# Side-chain edits in a minibinder against a Chryseobacterium lipocalin-like protein

Target, a lipocalin-like domain-containing protein from Chryseobacterium: MKNIFLCSGILICLSFSEFQKNEFLGNWNIIDSYNIEETGVKEIALHSMIKKKITEQRSQIIFTADSIMIKQNDIISDRSKVRDLRKINRDSLVFKFDDHIASFRLKNNRTGILTVDKKAVFHIEK

Starting design, a 66-residue minibinder: MSKKLQKALEEALTPESLEELYRKMEEYAAGGKKSKSEILDEMIEIMEANNVPVATMIKFAIYLNQ

Co-folded model of the target and the binder:
């Protein structure tokens, strides 16, 4: 009887620690991006080139329980661990990766906005 | 500049293009007679000429916010 309670407790704890959210996870397409300069003006020249290459290389952001990755030409070309993940509310996460602070806000089940260091903005969709 | 971005640029660019890109990044940060827009276009041309991977260009874009 005591062993059954211990096994049940362990399974419940592992369940909570291993499953955090599911609507944020998966492969996201970048549909728009820009940098916000200190003046508030959007910087789009570099991001215009990035959008062109994203289309040509079929690039995606992949968000998993512990990683953020870039896939291009069907190969993972970049990977960073997600650290200090916090839910702000039902539709928003804040986390760190590399030397950056990021927020990921869902607009609906299939679209969202990833903002890095409060200035680099990526509109993404499933 | 982060070590991850520095390594990515070193892997994508020739030594000559890398040196030129670093000079333009310094010009961009310091400000000068050229506008930031003009300097940025020059850096974009270097990256396009070297076929820099999109993941590296994304890291570069994030860096320029700093």
């Amino acid at each position: 009887m005591k062993n059954i309670f211990l096994c049940s407790g362990i399974l419940i704890c592992l369940s909570f620690s291993e499953f955090q959210k599911n609507e944020f996870l998966g492969n996201w397409n970048i549909i728009d991006s820009y940098n916000i300069e200190e003046t508030g003006v959007k910087e789009i020249a570099l991001h215009s080139m990035i959008k062109k290459k994203i289309t040509e290389q079929r690039s995606q952001i992949i968000f998993t329980a512990d990683s953020i990755m870039i896939k291009q030409n069907d190969i993972i070309s970049d990977r960073s661990k997600v650290r200090d993940l916090r839910k702000i509310n039902r539709d928003s996460l804040v986390f760190k990766f590399d030397d950056h602070i990021a927020s990921f806000r869902l607009k609906n089940n299939r679209t969202g906005i990833l903002t890095v260091d409060k200035k680099a903005v990526f509109h993404i969709e499933k | 500049m982060s070590k991850k971005l520095q390594k990515a640029l070193e892997e994508a660019l020739t030594p000559e293009s890398l040196e030129e890109l670093y000079r333009k990044m310094e010009e961009y940060a310091a400000g000068g007679k050229k506008s930031k827009s003009e300097i940025l276009d020059e850096m974009i041309e270097i990256m396009e000429a070297n076929n820099v991977p999109v993941a590296t260009m994304i890291k570069f874009a994030i860096y320029l916010n700093q």

The site combines a helical stretch of the target, bearing L46, M49, I50 and K53, with strand residues including N35, I70, Q72, H100 and F122. The starting binder meets it mainly through helices 3 and 4, while binder K4 reaches target D78 and D98.

All structures and binding outcomes here are computed, and none is measured. Each step edits the incumbent, the best design so far, and is compared with it.

## 1. M47F

Against the starting design, M47F is predicted to bind less well. Binder M47, in helix 3, only grazes target L46, whereas the phenylalanine packs against it. The added contact does not explain the loss, though a rigid ring may fit between the helices less easily than a flexible methionine.

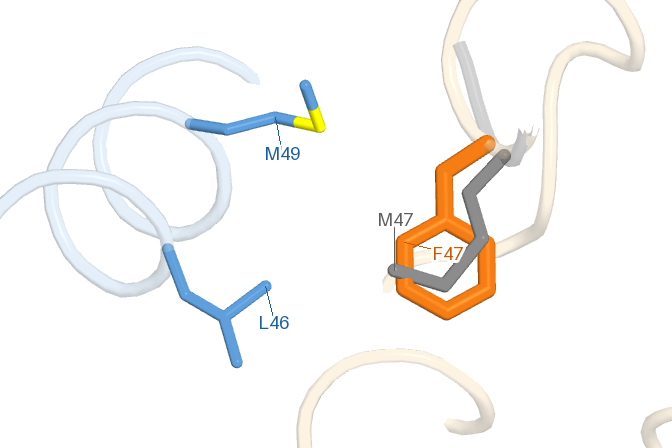
M47F beside target L46 and M49, with the old side chain gray, the new one orange and target residues blue. The close-ups each come from a single predicted structure, whose polar contacts are dashed; only those that persist from model to model count as bonds in the text.

## 2. V54H

In silico, V54H should lower affinity sharply. Binder V54, in helix 4, rests against target K53 and Q72, and its backbone hydrogen-bonds to Q72. With histidine, the binder cannot be placed reliably. A larger, polar ring plausibly disrupts this close approach.

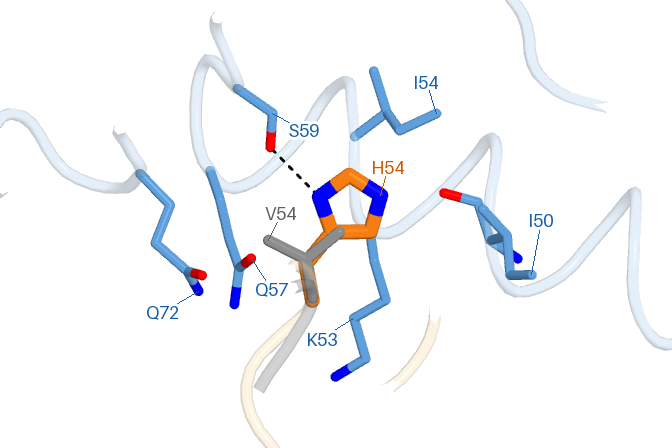
V54H with target K53, I54, Q57 and Q72.

## 3. M57I

The computed effect of M57I on binding is strongly unfavorable. Binder M57, in helix 4, lies across target M49, I50 and K53, and the variant has no dependable docking arrangement. Isoleucine is also hydrophobic, so the likely problem is shape: it is shorter and branches next to the backbone.

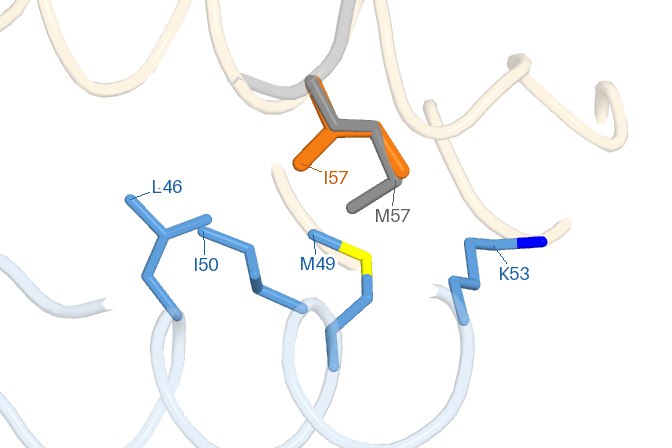
M57I with target L46, M49, I50 and K53.

## 4. E48L

Once E48L is in the sequence, predicted affinity is far lower. Binder E48, in helix 3, packs against target M49, a contact leucine might seem to suit, yet the bound arrangement becomes uncertain. The negative charge may matter because target K52 and K53 are nearby, although the starting design shows no salt bridge to either.

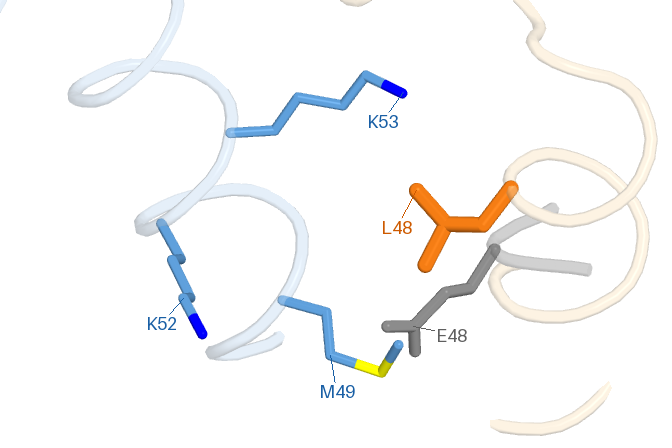
E48L with target M49, K52 and K53.

## 5. N65R

Modelled affinity after N65R stands far below that of the incumbent. Binder N65, in the terminal loop, hydrogen-bonds to target N35 and, through its backbone, to K119, and touches both. The variant yields no trustworthy complex. Arginine may be too long for these short-range bonds, and it brings positive charge close to target K119.

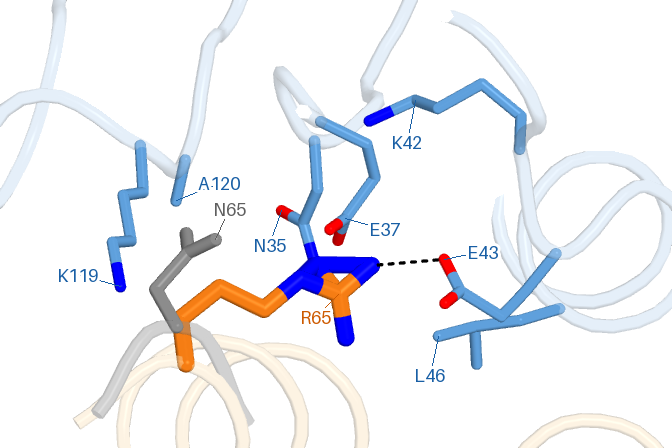
N65R with target N35, E37 and K119.

## 6. I44S + I62G

Relative to the incumbent, I44S + I62G is predicted to be much worse. Binder I44, in helix 3, covers target A45, L46 and M49, while binder I62, in helix 4, meets H100, V116 and F122. The pair strips hydrophobic surface from two patches, and no clear binding mode remains. Glycine may also weaken the helix, but the two effects cannot be separated.

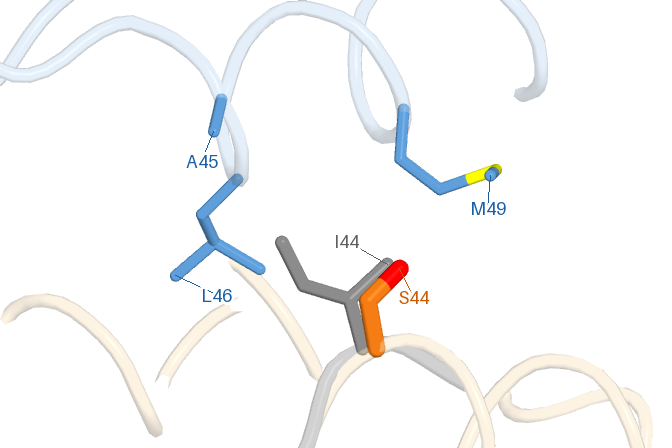
I44S, with the variant laid onto the earlier design's pose, beside target A45, L46 and M49.

## 7. L64Q

By calculation, L64Q should reduce affinity. Binder L64, late in helix 4, only brushes target N35 and L46, and glutamine makes no lasting contact. So small a change in contacts explains little, although leucine may shelter the interface edge or support the binder's fold. The starting design remains the incumbent.

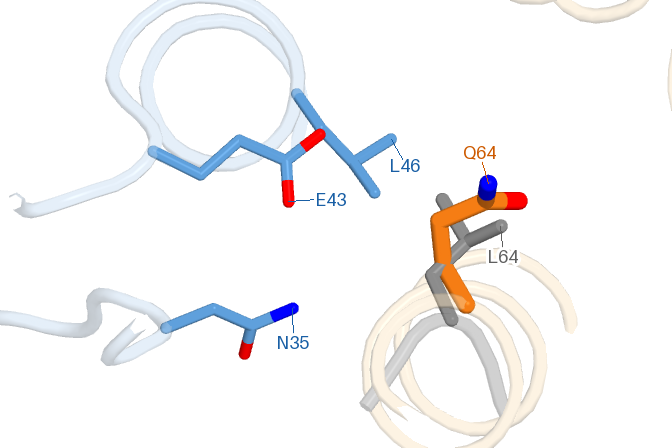
L64Q with target N35, E43 and L46.

## 8. I62F

The modelled effect of I62F on binding is favorable. Phenylalanine keeps the isoleucine's contacts with target H100, V116 and F122 and adds F97 and A120. The ring appears to fill this largely nonpolar, aromatic pocket more completely. The gain comes despite losses elsewhere, including the backbone hydrogen bond from binder A61 to target N35. I62F is carried forward.

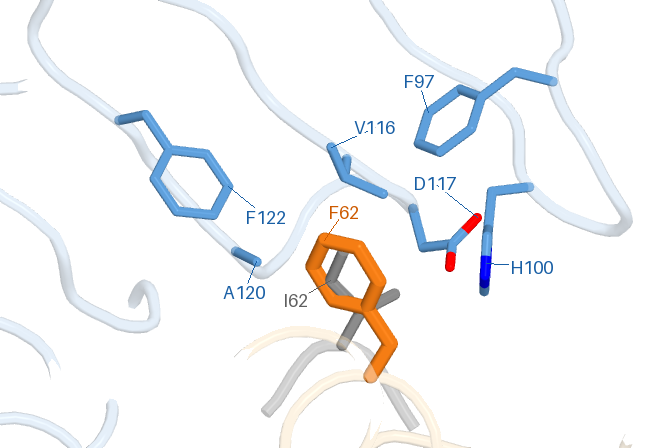
I62F with target F97, H100, V116, A120 and F122.

## 9. F62H

With F62H in place, expected affinity is much lower. Histidine gives up the phenylalanine's pocket contacts and instead touches and hydrogen-bonds to target D117. Binder N65 also loses its bond to target N35. A ring alone is evidently not enough: the pocket seems to need hydrophobic bulk, which the new hydrogen bond does not replace. F62 stays.

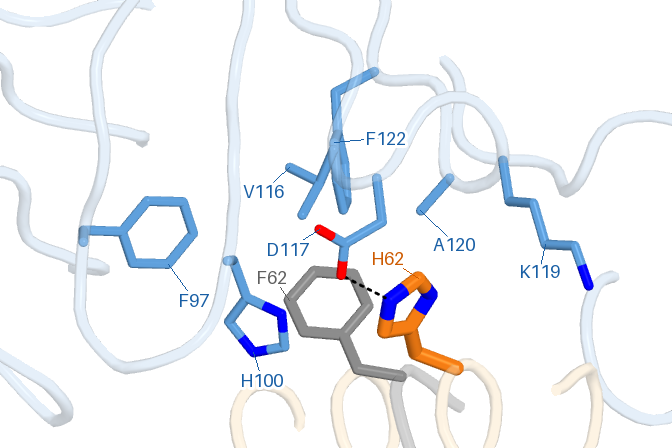
F62H with target F97, H100, V116, D117 and F122.

## 10. S17D + L40E

Computed affinity after S17D + L40E stands above that of the incumbent. Binder position 17, in helix 2, has no persistent target contact with either residue. In helix 3, binder L40 touched target K42, whereas E40 forms a salt bridge with K52, hydrogen-bonds to S48 and packs against both and M49.

The binder also shifts on the target. Its M1 and L5 gain contacts along the target helix, while its K4 loses polar links to target D78, R79 and S80. A glutamate paired with a lysine is the more obvious explanation for the gain, but neither edit is tested alone. Both are carried forward.

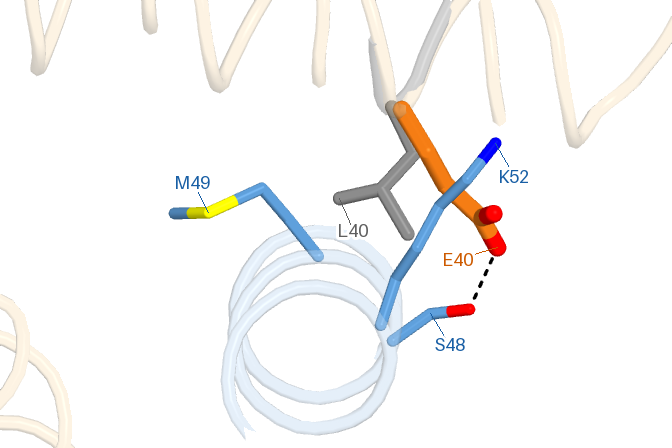
L40E, with the old binder laid onto the new pose, beside target S48, M49 and K52.

## 11. A61I

Compared with the incumbent, A61I is predicted to be far better. Binder A61, in helix 4, is within reach of several target residues but hardly engages them. Isoleucine packs against target H47, I50 and F122, and binder M57 and F60 gain contact with I50 as well. The larger side chain probably fills a gap between the target's helix and strands. A61I joins the incumbent.

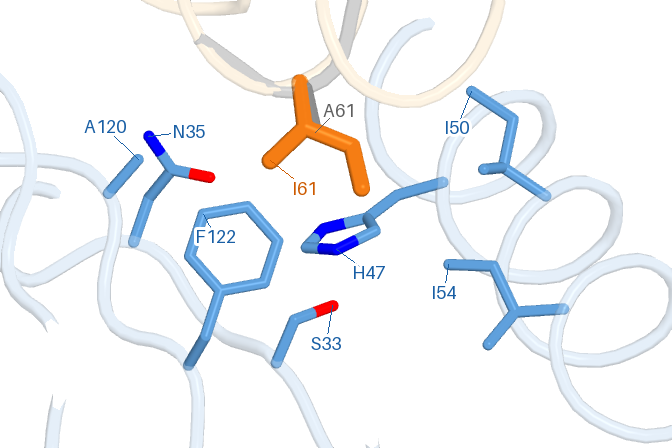
A61I with target H47, I50, A120 and F122.

## 12. L21F + F60Y

In silico, L21F + F60Y should leave affinity about the same. In binder helix 2, position 21 goes from skimming target L46 to packing against L46 and M49. In helix 4, Y60 retains the phenylalanine's contact with target I50 and adds L46. Losses elsewhere, including the backbone bond from binder N65 to target K119, may offset these additions. Neither edit is kept.

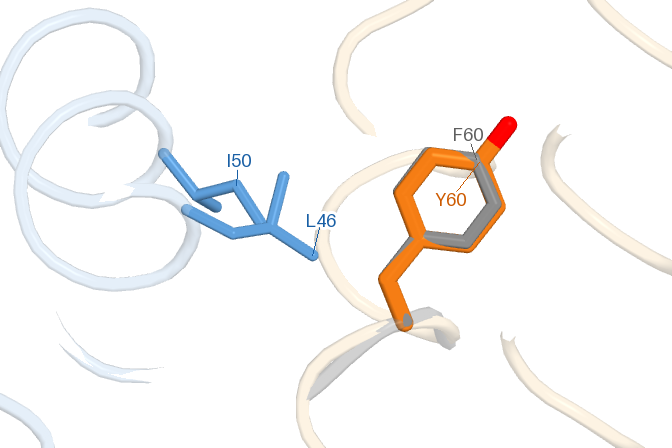
F60Y with target L46 and I50.

## 13. P53Q

The predicted effect of P53Q on binding is roughly neutral. Binder P53, in the loop before helix 4, makes only glancing contact with target Q72 and S77. Glutamine hydrogen-bonds to Q72, but binder A55 and Y63 lose contact with target S77 and H100, respectively. A bond at the edge may gain little over bonding to water. The incumbent is unchanged.

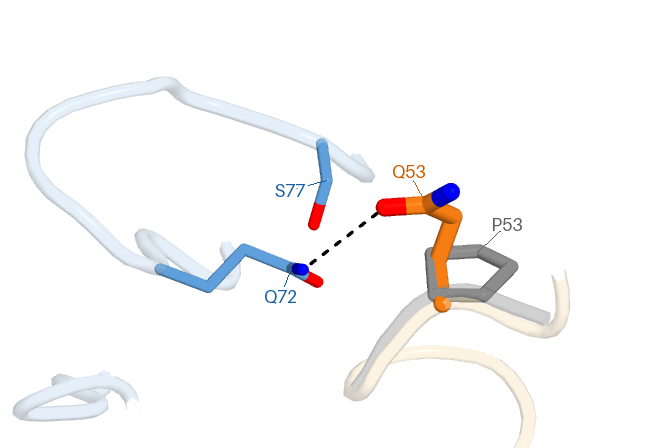
P53Q with target Q72 and S77.

## 14. L5F + F60R

Once L5F + F60R is introduced, modelled affinity is far lower. Binder position 5, in helix 1, touches target L46 with either side chain. Arginine at 60 loses the phenylalanine's packing against target I50, and the salt bridges from binder E26 and E40 to target K42 and K52 disappear. A charge facing nonpolar surface is a plausible cause, but L5F may contribute. Neither edit is retained.

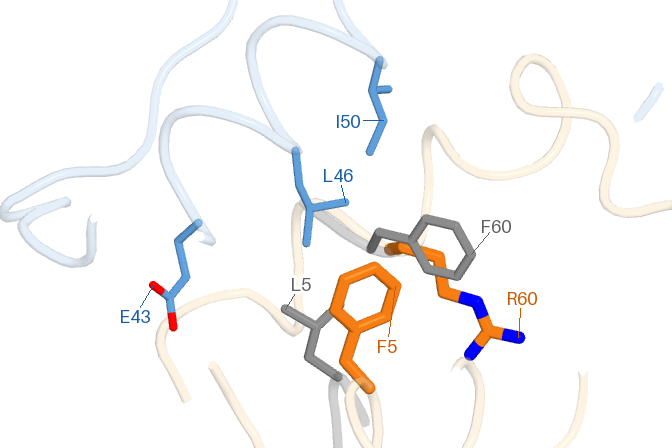
L5F + F60R with target E43, L46 and I50.

## 15. I61W + L64R

Predicted affinity after I61W + L64R stands below that of the incumbent. Tryptophan keeps target H47 and F122, reaches S33, Y34, N35 and A120 and hydrogen-bonds to N35, but leaves I50. Binder L64, which now packs against target N35, E43 and H47, gives way to an arginine that bonds to N35 and exchanges H47 for T39.

Meanwhile binder I58 loses target I70 and F122. The bulkier pair may push helix 4 out of its close fit, though neither edit can be singled out. The incumbent stands.

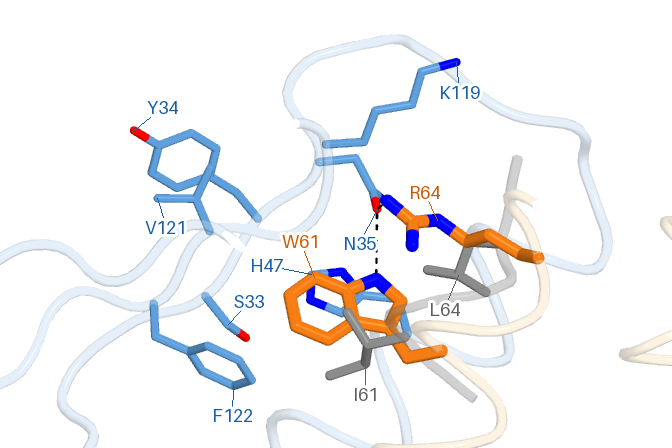
I61W + L64R with target S33, Y34, N35, H47 and F122.

## 16. L5F + E40T

Against the incumbent, L5F + E40T is computed to be worse. Binder F5 fails to hold the leucine's contact with target L46. Threonine at 40 touches L46 but gives up the glutamate's links to target S48, M49 and K52.

The binder shifts again: its K4 regains target D78, R79 and S80, while its M25 and E26 leave target K42. This partial reversal of step 10 suggests that E40 helps hold the newer arrangement, although L5F confounds the comparison. Both edits are discarded.

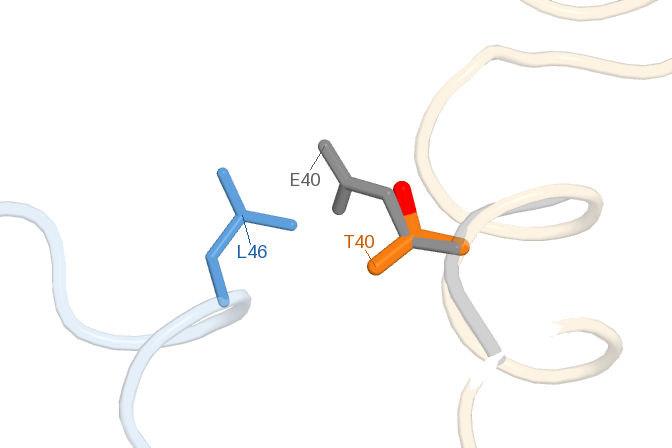
E40T, with the old binder laid onto the new pose, beside target L46.

## The best design and what the target favors

The best design carries S17D + L40E + A61I + I62F. It is predicted to bind far better than the starting design, and its interface is modelled with confidence.

Final sequence: MSKKLQKALEEALTPEDLEELYRKMEEYAAGGKKSKSEIEDEMIEIMEANNVPVATMIKFIFYLNQ

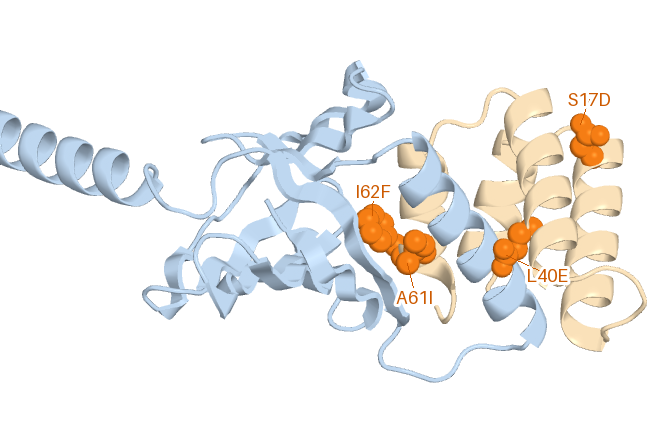
The final complex, with the target pale blue, the binder pale orange and side chains that differ from the start as orange spheres.

The predictions favor a closely fitted hydrophobic face on binder helix 4. That means phenylalanine at 62 in the pocket formed by target F97, H100, V116 and F122, and isoleucine at 61 against target H47, I50 and F122. Compact V54, long unbranched M57 and L64 are preferred to the replacements tried. Paired edits also suggest keeping a hydrophobic residue at 44 and an aromatic one at 60.

Around this core, the models favor acidic binder residues facing the target's lysines: E40 with K52 and E48 with K53 in the final complex. Short, polar N65 suits the end of the interface near target K119.

The predictions argue against histidine at binder 54 or 62, branching at 57, phenylalanine at 47, leucine at 48 and arginine at 65. With less certainty, since these edits came in pairs, they also disfavor phenylalanine at 5, arginine at 60 or 64 and tryptophan at 61. Extra contacts or hydrogen bonds bring no expected benefit when existing packing is lost in exchange.